Researcher: A tryptophan stands out among the strands that form this site. It belongs to our target, a DUF3788 family protein from Bacteroidota, which we pair with a 65-residue minibinder of three helices.

Target sequence: MNETMLLREKEVIPDDHTLEMAMGIVYPVYHKLMNIIKSEANGLTCQWNYYNDGKAWLMKAVWKKKTVFWLSVWEGYFKVGFFFTEKTITGIHELPISQMIKDSIPDARPVGRLIPLSINVEKTDQTDDLIQLVNYKKHLK

Starting binder: GVNELFKELERLLPKIEFFGPPDFDKVEQEFIDTLEEYKKEIKRLKEKGEDVEEFENHVRDYEDD

The predicted pose of the binder on its target:
């Protein structure tokens, strides 16, 4: 199965209209997620940057000075990527999130001492899991 | 400086996670080397009496220690 990343052209700025066109039916899920994480209660800021190495726009979500996750747009879904250390990944198993996410952890390829955790987001009912992960990452020391 | 090194670290992570580089080992080594350089620069700044707490927090986010 081929996976097609979108937002590949530097000159096409990912404003709301562009994101809606690219994401199609998953845009409401993205919009809901953005509203929650950027709310006063959660306090994340989000930045779109073009990454020349991969020739794509990615969004970086930041809380204070901590990078919480990156987001990429693909045909039919958006992908949310977190990084945790070996120590901090263990707490994810205690979160009330999908077993599918937990089961993916052993297959991750480490980057130095970091373990990536990637979620393909297609449905609104995945939003609660994402918020659990965001809150867990925000409060790590 | 530390700001440029941090930008480099934050460029390399999504490269591995989302872009699937043809040589993962090379990009991973680049990340490790850049992180070591970042830690050396932090030490230099700390020895000069500068506040490095933000930068030390970034290192902790990457390796727990």
């Amino acid at each position: 199965m081929n996976e097609t990343m979108l937002l590949r052209e530097k000159e096409v700025i990912p404003d709301d209209h562009t994101l809606e066109m690219a994401m199609g039916i998953v845009y409401p899920v993205y919009h809901k997620l953005m509203n929650i994480i950027k709310s006063e209660a959660n306090g994340l800021t989000c930045q779109w940057n073009y990454y020349n190495d991969g020739k794509a726009w990615l969004m970086k979500a930041v809380w204070k000075k901590k990078t919480v996750f990156w987001l990429s747009v693909w045909e039919g879904y958006f992908k949310v990527g977190f990084f945790f250390t070996e120590k901090t990944i263990t707490g994810i198993h205690e979160l009330p999130i999908s077993q599918m996410i937990k089961d993916s952890i052993p297959d991750a390829r480490p980057v130095g001492r970091l373990i990536p955790l990637s979620i393909n987001v297609e449905k609104t009912d995945q939003t609660d899991d994402l918020i659990q992960l965001v809150n867990y990452k925000k409060h790590l020391k | 400086g530390v700001n440029e090194l941090f930008k480099e670290l934050e460029r390399l992570l999504p490269k591995i996670e989302f872009f699937g580089p043809p040589d993962f080992d090379k990009v991973e080594q680049e990340f490790i080397d850049t992180l070591e350089e970042y830690k050396k620069e932090i030490k230099r700044l700390k020895e000069k009496g500068e506040d490095v707490e933000e930068f030390e927090n970034h290192v902790r986010d990457y390796e727990d220690d």

Modeller: That tryptophan is the target's W70, and the binder's first helix lies against it. All structures and binding effects here are computed predictions, not experimental findings.

Researcher: The first step is E10I/F31E. On the binder's first helix, E10 forms a salt bridge with target K60, hydrogen-bonds to T67 and rests on W70. On the second, F31 covers target V111 and L114.

Modeller: The variant is predicted to bind much more weakly, and it has no reliable bound position. Isoleucine cannot make the polar bonds, and glutamate brings charge to a hydrophobic patch, so either could be responsible.

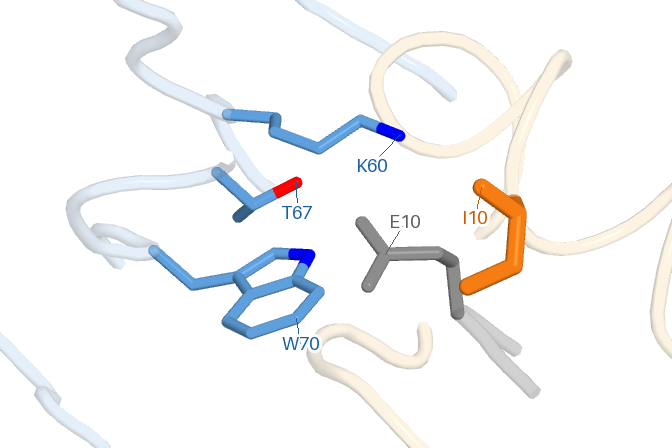
E10I overlaid on the earlier pose, with the old side chain gray, the new one orange and target K60, T67 and W70 blue. These views use one predicted model apiece and draw its polar contacts as dashes; the discussion ignores those that don't recur across predictions.

Researcher: What about D61P/D65P? D61, in the third helix, makes a salt bridge with target K66, while the binder's terminal D65 has no lasting contact.

Modeller: Predicted binding is far weaker, with no trustworthy placement on the target. Proline at 61 removes the charge and may distort the helix, though the two substitutions cannot be separated.

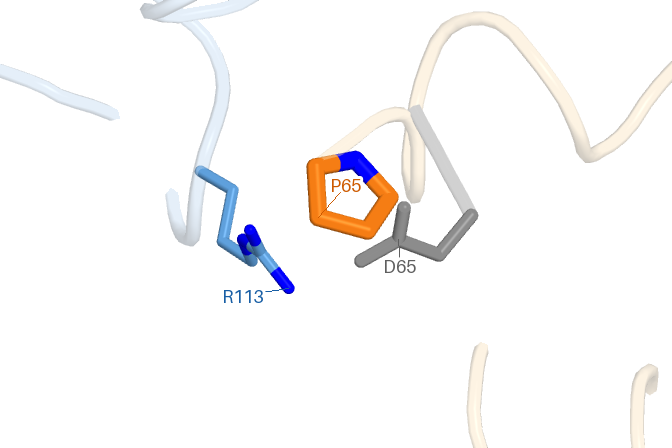
D65P overlaid on the earlier pose, with target R113.

Researcher: And D61E alone, at that same salt bridge with target K66?

Modeller: It is predicted to bind more weakly. E61 still touches K66 but loses the salt bridge, while binder Y62 gains contact with target L114. The charge is unchanged, so the longer side chain may simply fit less well.

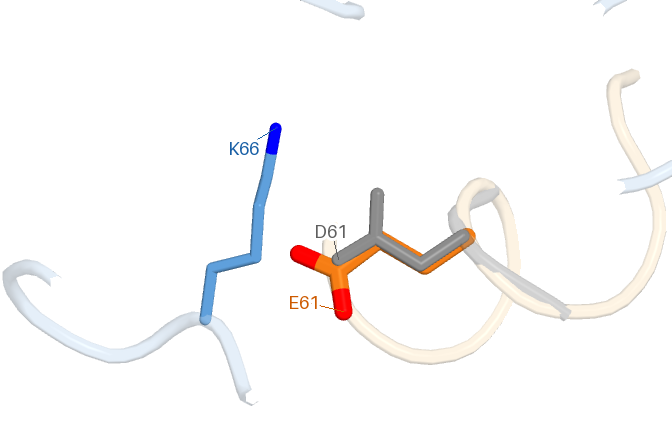
D61E beside target K66.

Researcher: Next is E10S/I32L. E10 engages target K60, T67 and W70, and I32, in the second helix, sits against target G112.

Modeller: This pair is predicted to bind much more weakly. L32 keeps the G112 contact, but S10 only grazes target Y51, K60 and W70. The likelier cause is that serine is too short, and lacks the charge, to replace glutamate's bonds.

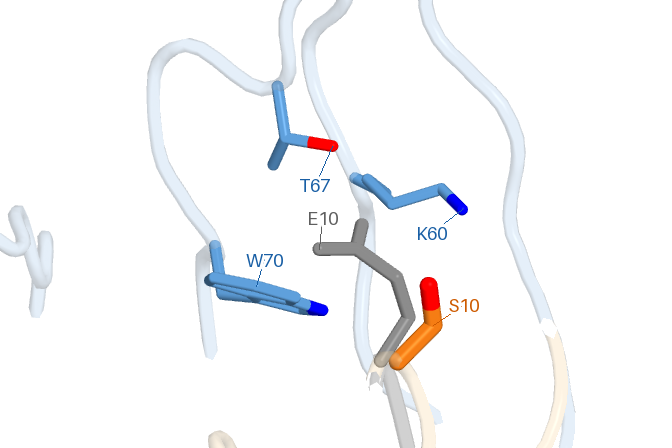
E10S with target K60, T67 and W70.

Researcher: How does F24H/D65N fare? F24, in the second helix, lies against target R109, and D65 has no stable partner.

Modeller: The model predicts tighter binding, so this becomes the current lead. H24 keeps the R109 contact and adds a hydrogen bond, which phenylalanine's ring cannot form. N65 touches target L140 and K141, with hydrogen bonds involving backbone atoms to T88 and K141. Either substitution could supply the gain.

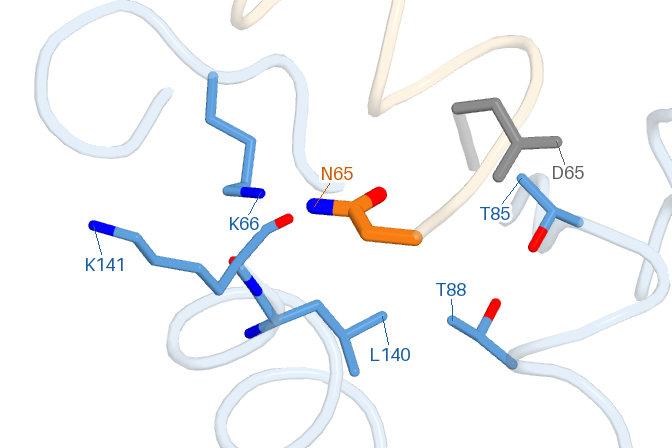
D65N, with the old binder overlaid on the new pose, near target K66, T85, T88, L140 and K141.

Researcher: On that lead, consider F19W/Y62Q. Binder F19 nestles among target M5, Y51, D53, G54, A56 and L58. Y62, in the third helix, only brushes target T85, R113 and L114.

Modeller: Much weaker binding is predicted. Q62 stays peripheral, and W19 loses A56. Elsewhere, binder L13, H58 and N65 lose contacts with target W70, K65 and L140, respectively. The larger ring may shift the binder, although losing tyrosine could also matter.

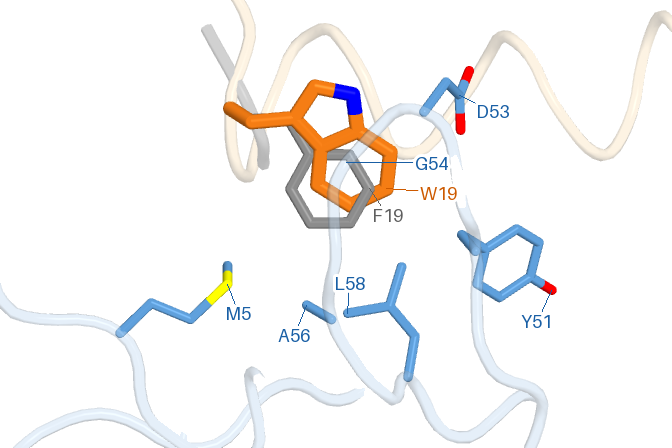
F19W among target M5, Y51, D53, G54, A56 and L58.

Researcher: Take D61N/D64G, both in the third helix. D61 has its salt bridge with target K66, and D64 hydrogen-bonds through backbone atoms with target T85.

Modeller: It is predicted to bind about as tightly, and the current lead stays. N61 touches K66 without a salt bridge, G64 scarcely reaches the target, and N65 stops resting on target L140 and K141. The salt bridge thus looks dispensable here, which suggests that shape mattered in D61E.

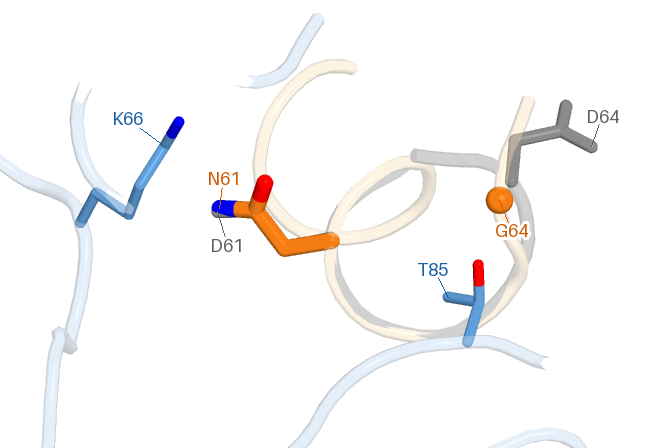
D61N and D64G with target K66 and T85.

Researcher: What happens with E10Q/R11L? E10 pairs with target K60 and contacts T67 and W70, while its neighbour R11 pairs with target D53.

Modeller: The design is predicted to bind far more weakly, and no dependable complex emerges. Glutamine keeps glutamate's shape but not its charge, and leucine cannot pair with aspartate. Removing two adjacent salt bridges plausibly unseats the first helix.

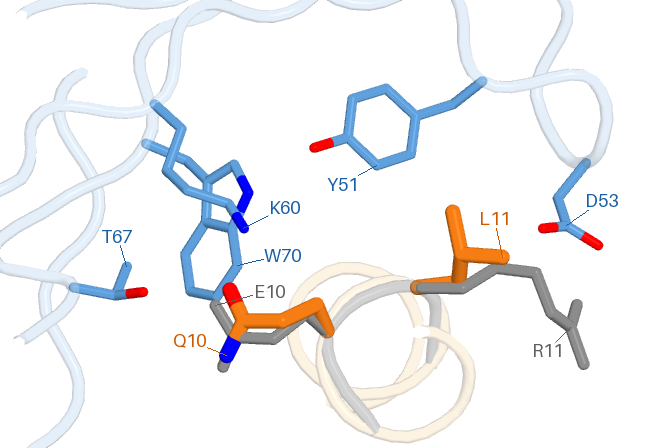
E10Q and R11L overlaid on the earlier pose, with target Y51, D53, K60, T67 and W70.

Researcher: Now E17N/H58Q. In the first helix, E17 lies on target F83 and P116 and hydrogen-bonds to S118. In the third, H58 bonds to the backbone of target K65.

Modeller: Binding is predicted to be weaker. N17 retains the S118 bond but loses F83 and P116, probably because it is shorter. Q58 hardly meets K65, so both losses may contribute.

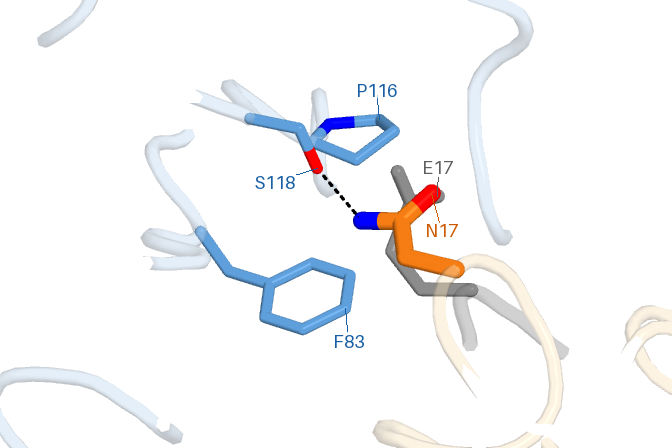
E17N with target F83, P116 and S118.

Researcher: And L13Q/E54V? Binder L13 sits against target W70, F83, V111 and L114, and E54, in the third helix, forms a salt bridge with target K65.

Modeller: That combination is predicted to bind much more weakly. Q13 keeps only W70 and L114, and V54 has no persistent contact. Binder E10 also comes off W70, and E17 off F83 and P116. A polar amide probably suits this hydrophobic patch poorly, though the lost salt bridge may add to the cost.

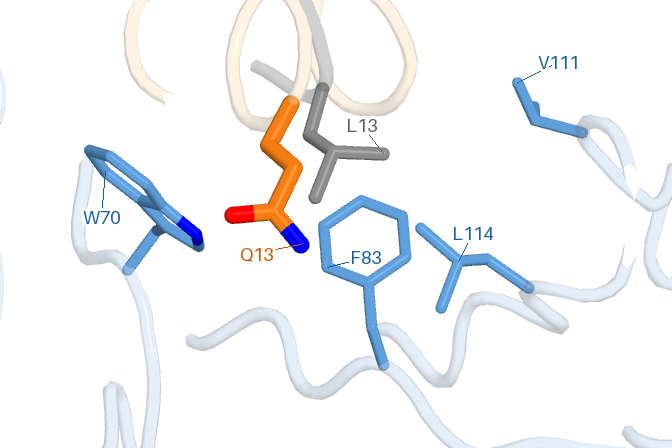
L13Q with target W70, F83, V111 and L114.

Researcher: The next step is P14V. This proline lies within the binder's first helix, touching target Y51, L58 and W70.

Modeller: P14V is predicted to bind more tightly and joins F24H/D65N in the current lead. V14 touches Y51 and W70 but not L58. Binder Y62 gains target L114, while N65 no longer rests on L140 and K141. The contacts do not readily explain the gain. Valine may steady the helix by restoring the backbone NH that proline lacks.

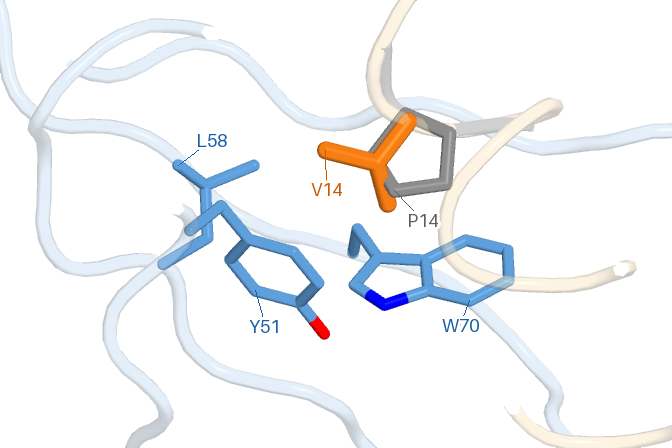
P14V with target Y51, L58 and W70.

Researcher: What of K15E/E17L? In this lead, binder K15 makes a salt bridge with target D53, and E17 rests on target F83 and P116.

Modeller: Predicted binding is essentially unchanged, so neither is carried forward. E15 leaves D53, L17 lies against target W70, G81 and F83, and several other contacts shift. Hydrophobic packing may offset the lost salt bridge, or both substitutions may matter little.

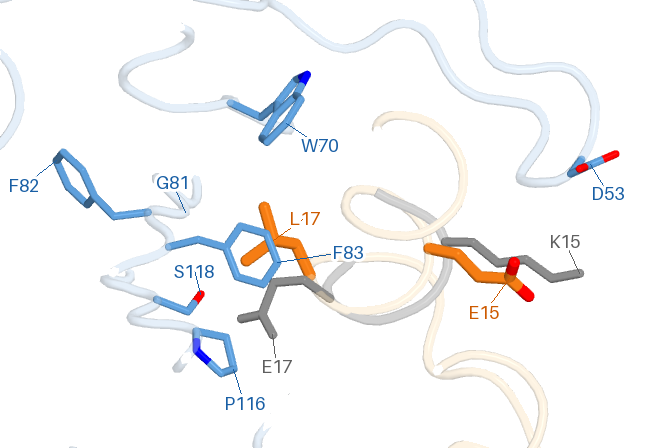
E17L and K15E with target D53, W70, G81, F82, F83, P116 and S118.

Researcher: Consider E63G, where the third helix's glutamate leans on target R113.

Modeller: It is predicted to bind about as well, and the lead stands. G63 makes only glancing contact with target T85 and R113, while binder R60 picks up target K141. The glutamate seems to contribute little.

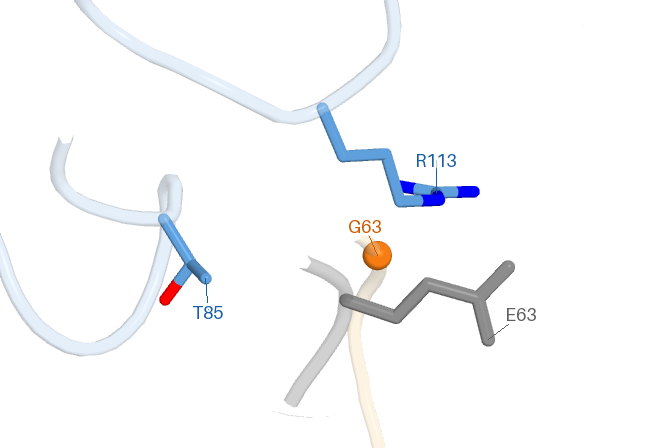
E63G with target T85 and R113.

Researcher: How about E10V/F18W? E10 still engages target K60, T67 and W70, and binder F18 fits among target L58, W70, S72, K79 and G81.

Modeller: The prediction is for weaker binding. V10 keeps only W70. W18 hydrogen-bonds to S72 and trades K79 and G81 for target M5 and F83. The salt bridges from binder K15 and D61 disappear too, as does H58's hydrogen bond. The drop is milder than with the earlier E10 variants, so tryptophan might partly compensate for the missing glutamate.

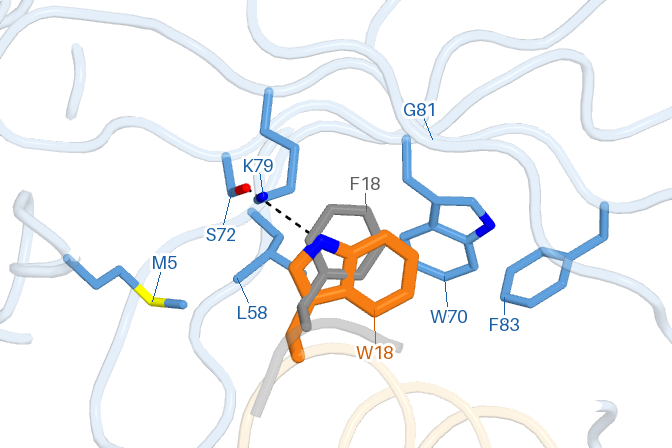
F18W with target M5, L58, W70, S72, K79, G81 and F83.

Researcher: Then E17T/E63H, where binder E17 touches target F83 and P116, and E63 touches target R113?

Modeller: This variant is predicted to bind far more weakly. H63 keeps R113, T17 keeps only F83, and binder F18 loses target G81. Those modest changes hardly explain so large a drop. Since position 63 tolerates glycine, I suspect threonine, which is short and, being branched near the backbone, not ideal in a helix.

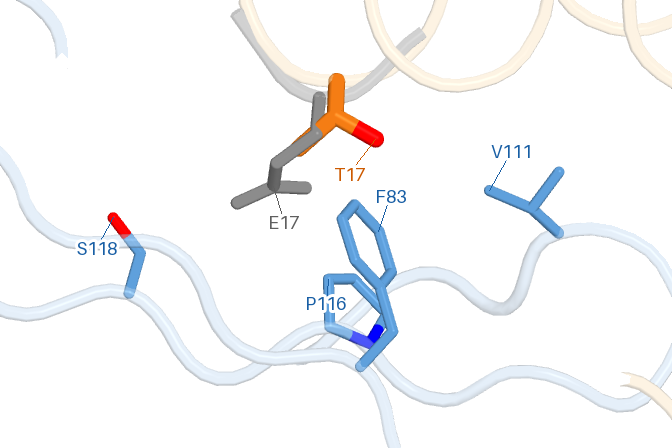
E17T with target F83, V111, P116 and S118.

Researcher: And E10K/V14I? Binder E10 bonds with target K60 and T67 and touches W70, while V14 meets target Y51 and W70.

Modeller: They are predicted to weaken binding greatly. I14 keeps both partners, but K10 holds no stable contact, and binder F18 loses target S72, K79 and G81, despite some gains at the binder's tail. Lysine is probably repelled by K60, though the bulkier isoleucine could also displace the helix.

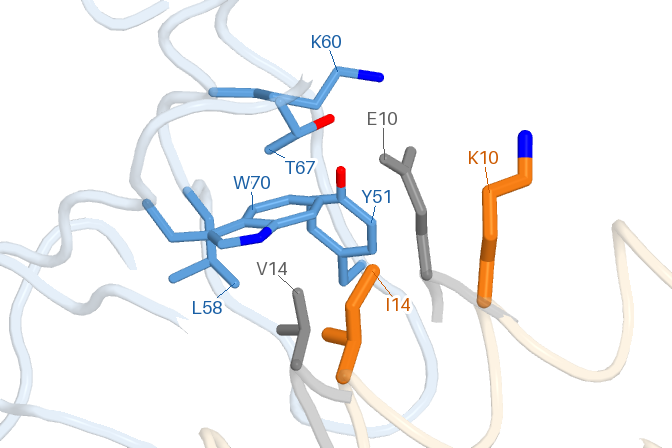
V14I and E10K with target Y51, L58, K60, T67 and W70.

Researcher: Which design comes out best overall?

Modeller: The one carrying P14V/F24H/D65N. It is predicted to bind much more tightly than the starting binder, with a confidently modelled interface.

Final binder: GVNELFKELERLLVKIEFFGPPDHDKVEQEFIDTLEEYKKEIKRLKEKGEDVEEFENHVRDYEDN

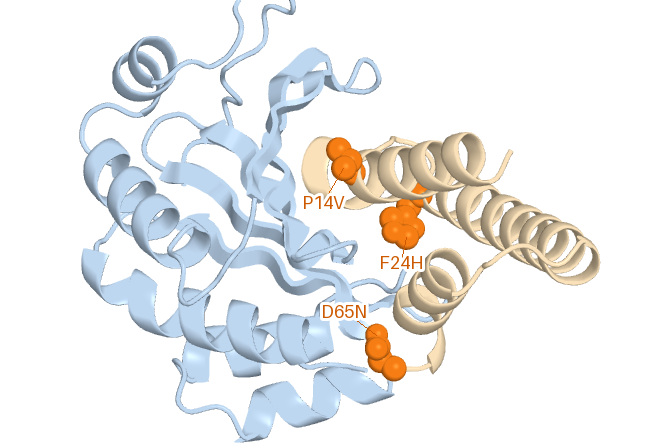
The whole final complex, with the target pale blue, the binder pale orange and side chains that differ from the start as orange spheres.

Researcher: So what does this target want from a binder?

Modeller: The predictions favor a first helix that lays hydrophobic side chains across the target's strands: L13 by W70 and F83, valine rather than proline at 14, and phenylalanines at 18 and 19. Around them they favor glutamate at 10 facing target K60 and T67, arginine at 11 facing D53, and glutamate or leucine at 17. Every variant lacking E10 is predicted to bind more weakly, although each carries a second substitution.

In the second helix, they favor hydrophobic F31 against target V111 and L114, and H24 by R109, whose benefit is shown only together with N65. The binder's tail looks more forgiving, accepting glycine at 63, or N61 together with G64.

They argue against glutamate at 61 and, on the less certain evidence of paired substitutions, against prolines in the tail, polar residues at 13 or 31, short polar ones at 17, and a larger ring at 19.